Designing an antibody Fv against a Cro-like repressor

A loop lysine, the last of three in a row, marks the site on this Cro-like repressor. It offers an antibody a positive tip, a greasy stem and a backbone free to form hydrogen bonds. All structures and binding effects described here come from computation, and none has been measured.

Target: MCTSQVTFDYCKLRGRIVEKFGSQRAFADALKTSENQVSYKLNNKKKFEDREILHWCELLGIPDRDINLYFFTKSVQNV

Starting Fv: VH: EVQLVESGGGLVQPGGSLRLSCAASGFTLSRHFMHWVRQAPGKGLEWVGWIIGRFGVTDYADSVKGRFTISADTSKNTAYLQMNSLRAEDTAVYYCARDDHGFSYWGQGTLVTVSS VL: DIQMTQSPSSLSASVGDRVTITCRASQDIIDDLAWYQQKPGKAPKLLIYSASKLHSGVPSRFSGSGSGTDFTLTISSLQPEDFATYYCQQDVTYKWTFGQGTKVEIK

Computed backbone of the complex, before any changes:
Amino acid sequence: MCTSQVTFDYCKLRGRIVEKFGSQRAFADALKTSENQVSYKLNNKKKFEDREILHWCELLGIPDRDINLYFFTKSVQNV
Amino acid sequence: EVQLVESGGGLVQPGGSLRLSCAASGFTLSRHFMHWVRQAPGKGLEWVGWIIGRFGVTDYADSVKGRFTISADTSKNTAYLQMNSLRAEDTAVYYCARDDHGFSYWGQGTLVTVSS
Amino acid sequence: DIQMTQSPSSLSASVGDRVTITCRASQDIIDDLAWYQQKPGKAPKLLIYSASKLHSGVPSRFSGSGSGTDFTLTISSLQPEDFATYYCQQDVTYKWTFGQGTKVEIK
């Protein structure tokens, strides 16, 4: 029994972005990417690449021990 | 120069265990998605699983979940594939690969034969 | 899991021919599609990433196109070294999957 549709709950990540940068737009600017690219990740349209996880953690001050809370918390099915 | 070298393949009986190694040079292995991909003789490519060693996060294909474990040793710049409860259908050449906008770096592969 | 289906399974072609291989994903993968070439006894070699971007060192006769669920690899003028098996692969989720392969043989 294995579902093929896995999504992640990015509520903590979204909150951290607002806390550190004030908005997704400001954060996208700091990443030197578009707000659409940030939205693809936060809306489960694309996975994070390894370099993205590392870079986002540096900018957001996320320590390695918290990676699962921010990037790998699976969603409840009805969200 | 980026290099990946697999080792540890060989002949093993069904139900047995084997540990493969993927030694990396030219980059820090633990900072990347490192993958294991296998290819049964005369067949296509099958993704087995990945690790990002810095975080200790892994995932596996359903066909191997519960039997295979991927790990990394940062001090040796090496990833491992521990294979348990081996079956004949696990017979394949096993590659490790680095994910960098697609699998741009591959090792030479190591053959695992599961035969009674 | 996202299933990747290649067509055709094999083809025969002559040097100089234009060759087209297709790949269909079972769900929208946007543009996160890679193509690989593999010769017997060798590891696969990355050709195309992000559906259409040529990997470093790959000849310009290779091109990729498509988005969403339907993707194409084109070899504009087949060369002797291009006889190989080609695989597509989705790169949109944390569970990577490959197509079953397309063998390109000399006619």

Numbering is sequential along each chain. Binder residues carry VH or VL, and unprefixed residues are the target's. Initially, VL faces Lys45, Lys46 and Lys47, while VH meets the helices bearing Asp50, Ile53, Leu54, Asp64 and Ile67. Each step alters the incumbent, the best design so far.

Introduced into the starting design, VL Asp32Leu, Asp91Tyr and Tyr94Val produce a large predicted loss in binding. VL Asp32, in CDR-L1, pairs with Lys46. In CDR-L3, VL Asp91 pairs with Lys47, and VL Tyr94 lies against Phe8, Lys47 and Phe72. The variant cannot be placed reliably, but losing both acids and the ring together is a plausible cause.

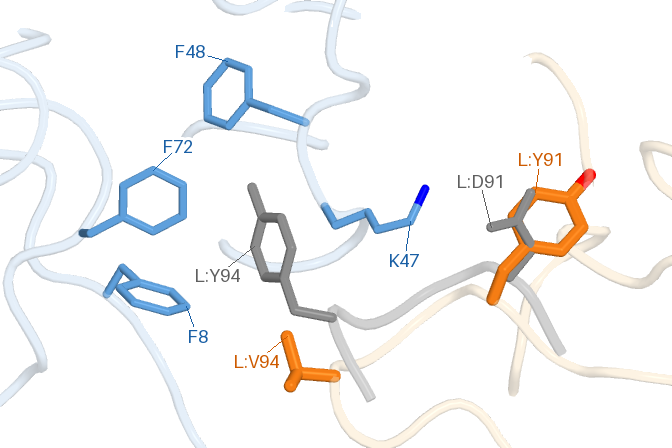
VL Tyr94Val and Asp91Tyr, laid onto the earlier pose near Phe8, Lys47 and Phe72, with old side chains gray, new ones orange and target residues blue. These views use one predicted model apiece and draw its polar contacts as dashes; the description keeps to bonds found in a majority of the models.

The thing to know about VL Ile30Glu with Val92Asp is that the pair is predicted to weaken the interaction. The glutamate gains a hydrogen bond to Tyr40 and a salt bridge to Lys46, but gives up the isoleucine's packing. The aspartate loses the valine's contact with Lys46 and backbone bond to Lys47. These lysines may need their stems covered as well as their charges matched.

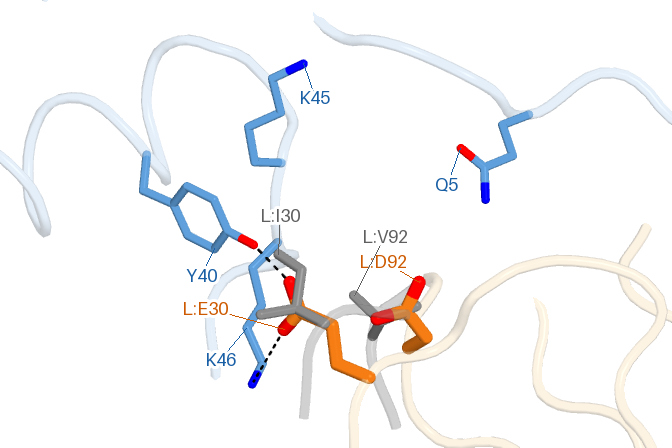
VL Ile30Glu and Val92Asp beside Tyr40, Lys45 and Lys46.

For predicted binding, VL Ile30Val with Trp96Ala is harmful. The valine no longer reaches Tyr40, Lys45 or Lys46, and the alanine, in CDR-L3, drops the tryptophan's contact with Lys47. VH Asp99 gains a salt bridge to Lys47, apparently too little to replace the lost surface.

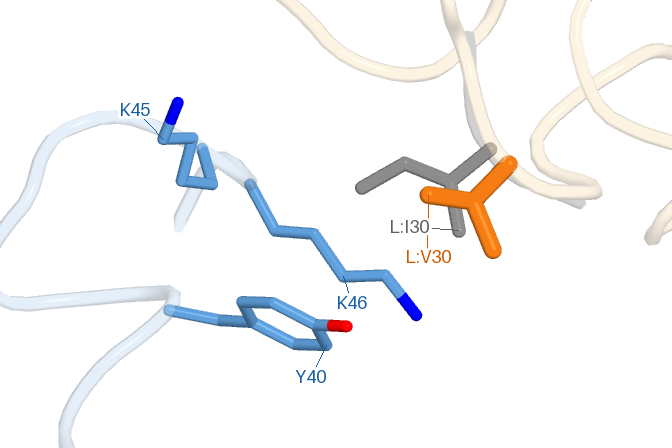
VL Ile30Val near Tyr40, Lys45 and Lys46.

With VH Gly56Arg and Asp59Leu, the binder is likely tighter than the incumbent in the model, and both changes are carried forward. Neither original CDR-H2 residue touches the target steadily, nor does the arginine yet. The leucine meets Val6, a new hydrophobic contact that may contribute, though the changes are not tested separately.

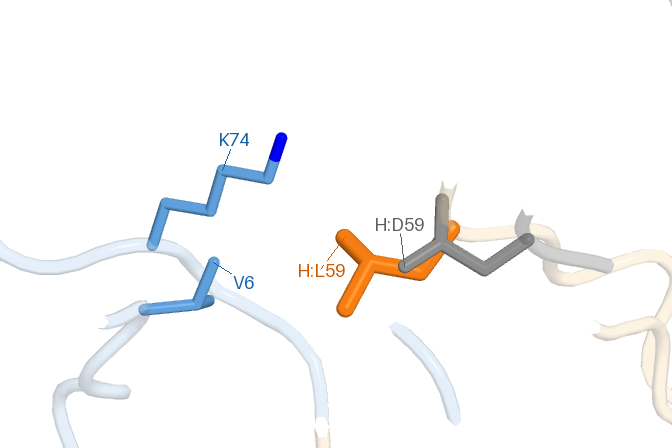
VH Asp59Leu near Val6 and Lys74.

Set against the incumbent, the variant with VH Ile52His, VH Val57Ala and VL Tyr94Trp is predicted to bind tighter, and it takes over. The tryptophan keeps the tyrosine's neighbours, lies against Phe48, and trades a hydrogen bond to the Phe48 backbone for one to Tyr10. In CDR-H2, the histidine only grazes Asp50, which the isoleucine pressed against, while the alanine still meets Phe72. VH Trp50 rests on Phe8 and Phe72. A better-filled aromatic patch is a reasonable explanation, although the credit is shared.

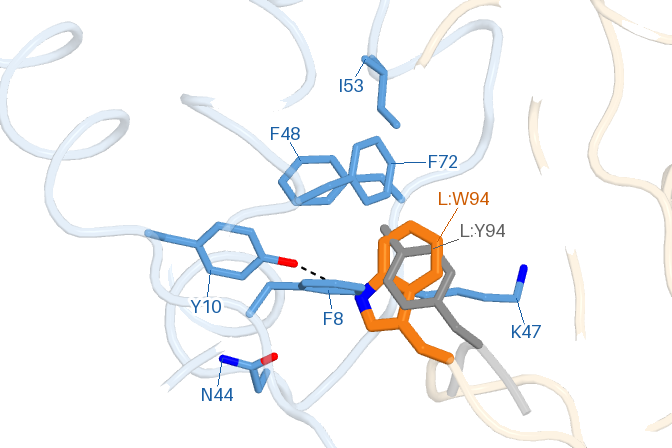
VL Tyr94Trp among Phe8, Tyr10, Lys47, Phe48 and Phe72.

VH Leu59Ile with VL Asp32Ser and Thr93Asp appears inconsequential for predicted binding, so the incumbent stays. The isoleucine sits more closely against Thr7, Phe8 and Lys74. The CDR-L3 aspartate hydrogen-bonds to Thr7, whereas the threonine only skims the lysine loop. The serine gives up the salt bridge to Lys46, though VL Asp31 forms one instead. Gains and losses may cancel.

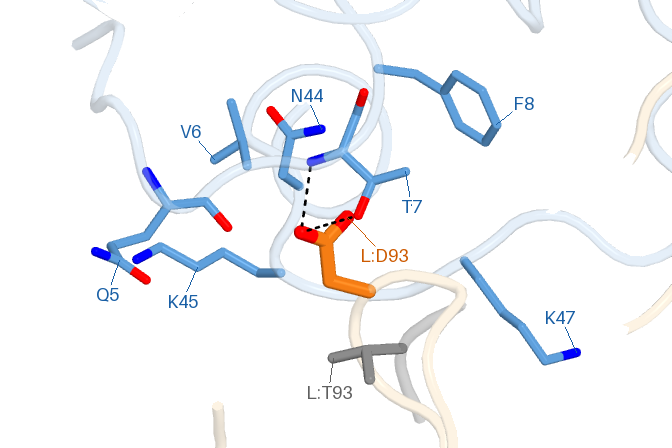
VL Thr93Asp with Val6, Thr7 and the lysine loop.

Brought into the incumbent, VL Asp91Glu and Thr93Leu produce a predicted loss in binding. The longer acid makes less contact with Lys47 than the aspartate, while the leucine reaches Gln5 and Asn44. Keeping a charge need not preserve a fit, though these small shifts do not clearly explain the result.

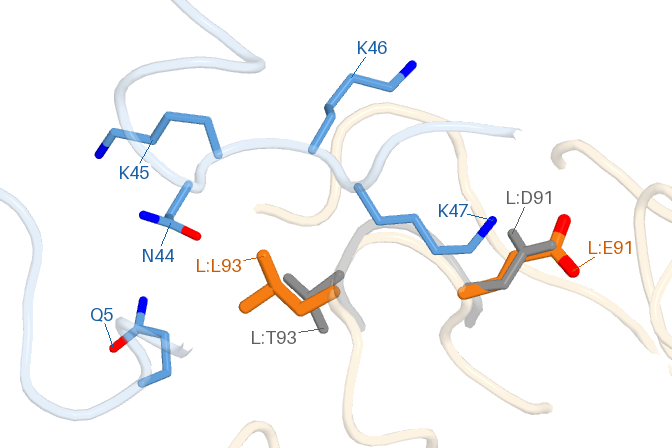
VL Thr93Leu and Asp91Glu near Gln5, Asn44 and Lys47.

What matters about VH Leu59Asp with VL Lys53Ser and Lys95Pro is that they greatly weaken the predicted interaction. The restored aspartate forms a salt bridge with Lys74, but VH Lys65 now lies near that same positive charge. VH Trp50 leaves Phe8, and VH Arg56 loses a bond it has acquired to the Arg65 backbone. Neither VL position touches the target steadily, before or after, although proline could distort CDR-L3.

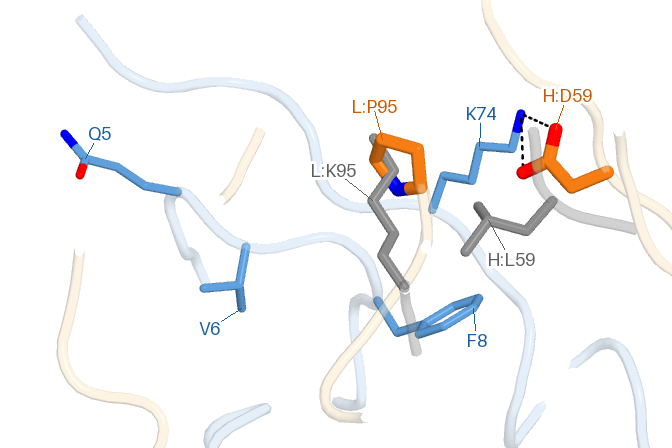
VH Leu59Asp and VL Lys95Pro with Val6, Phe8 and Lys74.

For binding in the model, VH Phe33Ile, VH Leu59His and VL Asp32Leu are severely harmful. They remove a CDR-H1 ring lying against Asp50 and Phe72, a leucine near Phe8, and an acid paired with Lys46. No dependable arrangement of the complex emerges. VL Asp32Leu also features in the first step's collapse, which makes it a suspect without isolating it.

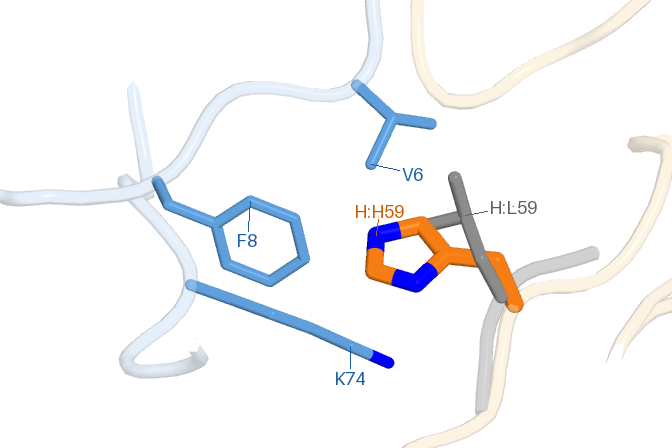
VH Leu59His near Val6, Phe8 and Lys74.

With VH Phe55Glu, VL Ile30Met and VL Asp91Arg, the prediction is a looser binder than the incumbent. The CDR-H2 phenylalanine spans Asp50, Ile53, Leu54, Ile67 and Phe72, of which the glutamate keeps only Ile67 and Phe72. The methionine preserves contact with Tyr40 and Lys46. The arginine pairs with Glu49 but brings positive charge close to Lys47. Both lost hydrophobic cover and repulsion could contribute.

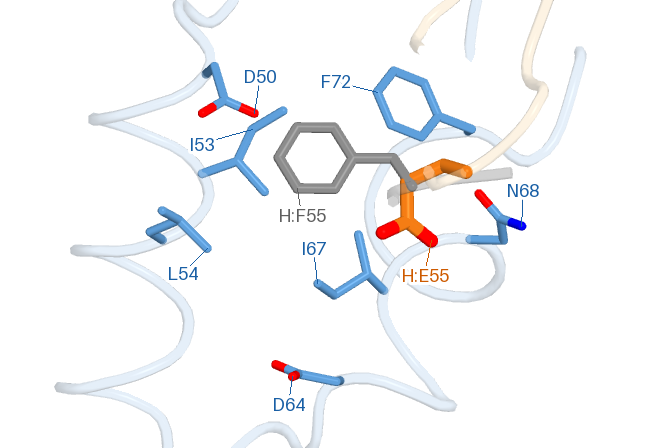
VH Phe55Glu facing Asp50, Ile53, Leu54, Ile67 and Phe72.

Compared with the incumbent, the variant with VH His101Gly, VL Ile30Phe and VL Trp96Leu is expected to bind tighter, and all three changes are kept. The phenylalanine meets Tyr40 and Lys46 as the isoleucine does, but with a broad, flat face. The leucine brushes Lys47, which the tryptophan no longer touches steadily, and VH position 101 stays off the target. VH Asp99 gains a salt bridge to Lys47, perhaps because its surroundings are less crowded, and the VH Phe55 backbone bonds to Asn68.

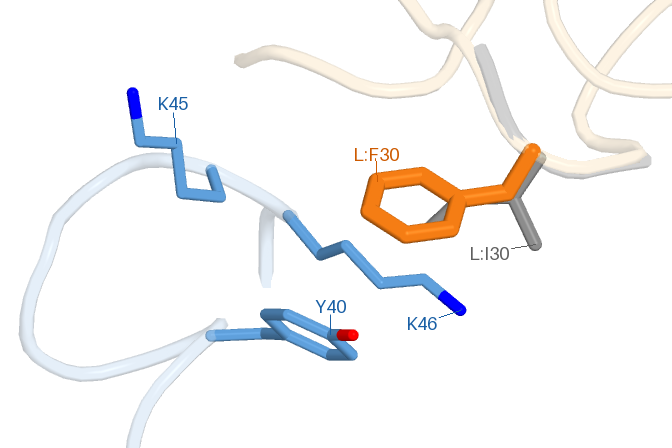
VL Ile30Phe beside Tyr40, Lys45 and Lys46.

VH Gly101Ala with VL Asp91Asn and Thr93Val appears to make no real difference to predicted binding, and the incumbent stands. The CDR-H3 position remains out of contact, and both VL positions touch the lysine loop as lightly as before. The charge of VL Asp91 seems dispensable here, possibly because VH Asp99 now partners Lys47.

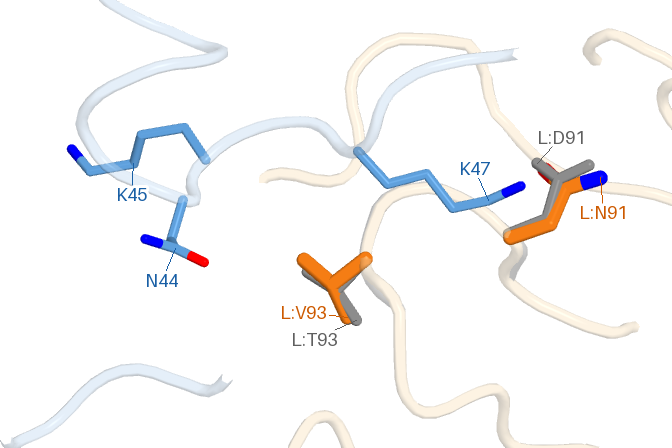
VL Thr93Val and Asp91Asn near Asn44, Lys45 and Lys47.

Added to the incumbent, VH Arg56Lys, VL Phe30Trp and VL Asp32Thr lower predicted binding. The lysine loses the arginine's hydrogen bonds to the Arg65 backbone and Asn68, and the threonine loses the salt bridge to Lys46. The tryptophan extends to Lys45, but the extra surface apparently cannot make up for those polar contacts.

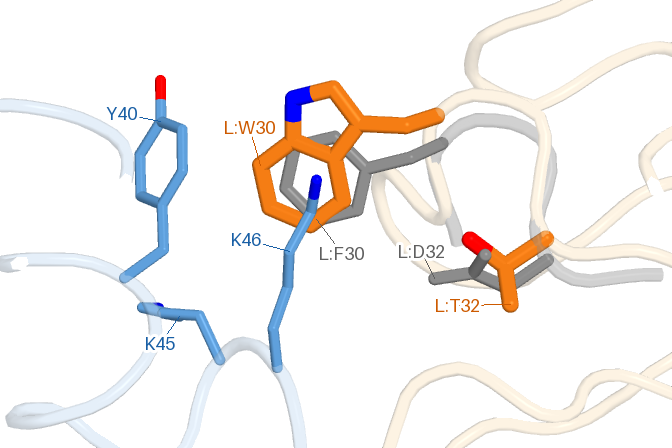
VL Phe30Trp and Asp32Thr near Tyr40, Lys45 and Lys46.

The point about VH Arg54Lys with VL Asp91Leu is that they leave the predicted interaction about where it is, so neither is kept. In CDR-H2, lysine does what arginine does, laying its stem along Leu54 and pairing with Asp64. The leucine skims Lys47 just as the aspartate does. VL Asp32 loses its salt bridge to Lys46, suggesting that this bridge is not essential by itself.

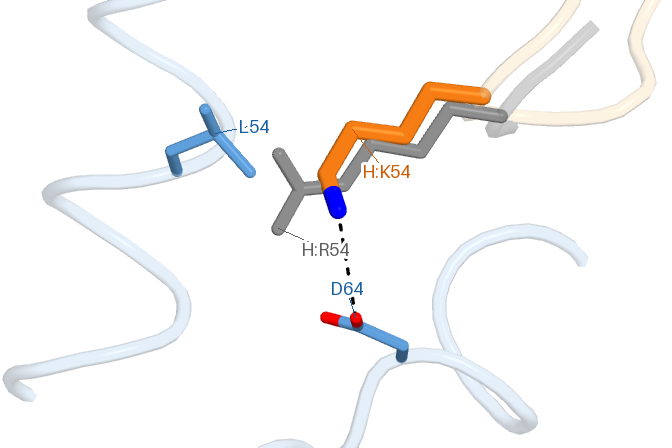
VH Arg54Lys with Leu54 and Asp64.

For predicted binding, VH His52Leu, VH Arg56Lys and VL Leu96Tyr are very harmful. The leucine reaches Phe72 and the tyrosine presses on Lys47, but the lysine again loses the arginine's hydrogen bonds. VH Arg54 also parts from Asp64, and VH Phe55 from Asp50 and Ile53. The new contacts seem to come at the cost of unseating CDR-H2.

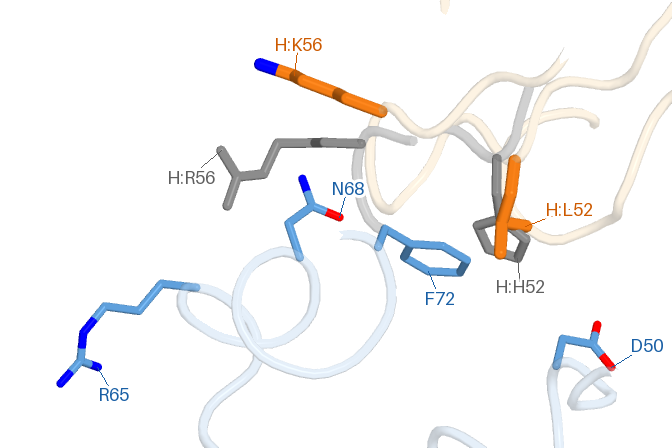
VH Arg56Lys and His52Leu near Asp50, Arg65, Asn68 and Phe72.

With VH Thr58Arg, VL Thr93Pro and VL Leu96Ile, the binder is likely looser than the incumbent in the model. The CDR-H2 arginine, like the threonine, only grazes Lys74, while both VL positions lose their light contact with the lysine loop. VL Val92 slips off Lys46, and the backbone bonds from VH Phe55 and VH Arg56 to Asn68 disappear. Proline and a branched side chain may reshape CDR-L3 enough to shift the whole fit.

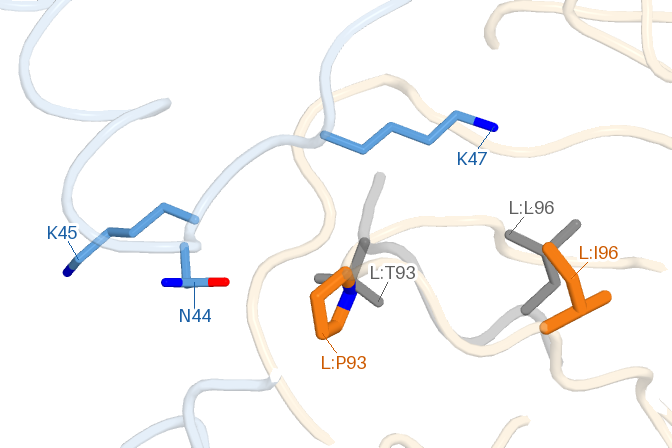
VL Thr93Pro and Leu96Ile near Asn44, Lys45 and Lys47.

Next to the incumbent, the variant with VH Phe55Thr, VH Ala57Tyr and VL Trp94Met is predicted to bind far more weakly. It removes the ring covering Ile53, Leu54 and Ile67 and the ring lying among Phe8, Phe48 and Phe72, and adds bulk where alanine already meets Phe72. Its position on the target is uncertain, so lost packing and crowding remain inferences.

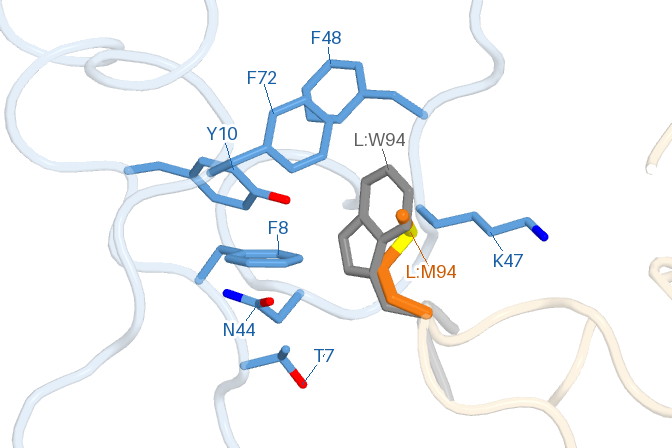
VL Trp94Met, laid onto the earlier pose among Phe8, Tyr10, Lys47, Phe48 and Phe72.

VH Asp99Phe with VL Phe30Val appears detrimental to predicted binding. The CDR-H3 phenylalanine trades the salt bridge to Lys47 for a glancing touch. The valine leaves Lys46 and hardly reaches Tyr40, echoing its earlier showing at this position. Either loss could explain the outcome.

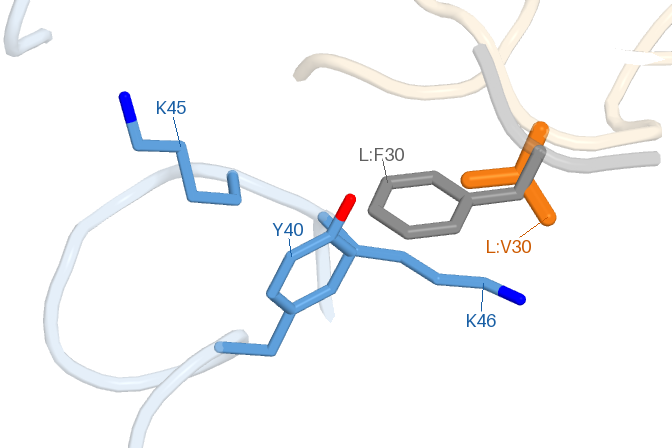
VL Phe30Val near Tyr40, Lys45 and Lys46.

The best design overall carries VH Ile52His, Gly56Arg, Val57Ala, Asp59Leu and His101Gly, with VL Ile30Phe, Tyr94Trp and Trp96Leu. It is predicted to bind far better than the starting design, with a confidently modelled interface.

Final Fv: VH: EVQLVESGGGLVQPGGSLRLSCAASGFTLSRHFMHWVRQAPGKGLEWVGWIHGRFRATLYADSVKGRFTISADTSKNTAYLQMNSLRAEDTAVYYCARDDGGFSYWGQGTLVTVSS VL: DIQMTQSPSSLSASVGDRVTITCRASQDIFDDLAWYQQKPGKAPKLLIYSASKLHSGVPSRFSGSGSGTDFTLTISSLQPEDFATYYCQQDVTWKLTFGQGTKVEIK

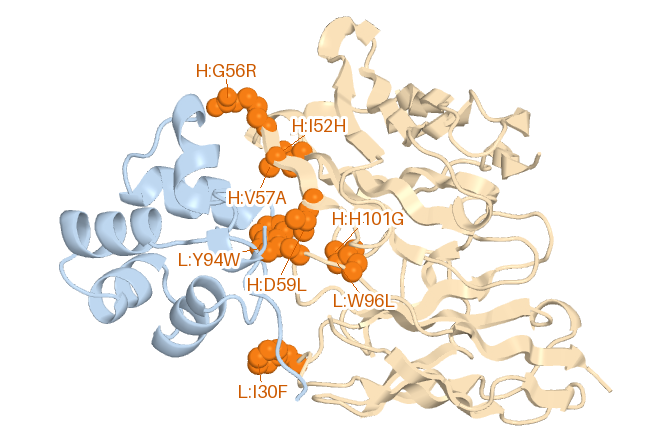
The final complex, with the target pale blue, the binder pale orange and side chains that differ from the start as orange spheres.

The predictions favor aromatic cover across this site, though every change is judged in company with others. VL Trp94 and VH Trp50 lie against Phe8 and Phe72, with a small residue beside them at VH 57. VH Phe55 covers Ile53, Leu54 and Ile67, VH Phe33 meets Asp50, and VL Phe30 spans Tyr40 and Lys46. Leucine or isoleucine suits VH 59, and leucine suits VL 96.

Around that packing, the predictions favor an acid at VH 99 for Lys47 and, less strictly, one at VL 32 for Lys46. They also favor valine at VL 92 along the lysine loop, arginine or lysine at VH 54 for Asp64, and arginine at VH 56 for the Arg65 backbone. They disfavor shrinking the rings at VH 55, VL 30 and VL 94, leucine at VL 32, proline in CDR-L3, positive charge beside Lys47, and giving up hydrophobic contact merely to add a salt bridge.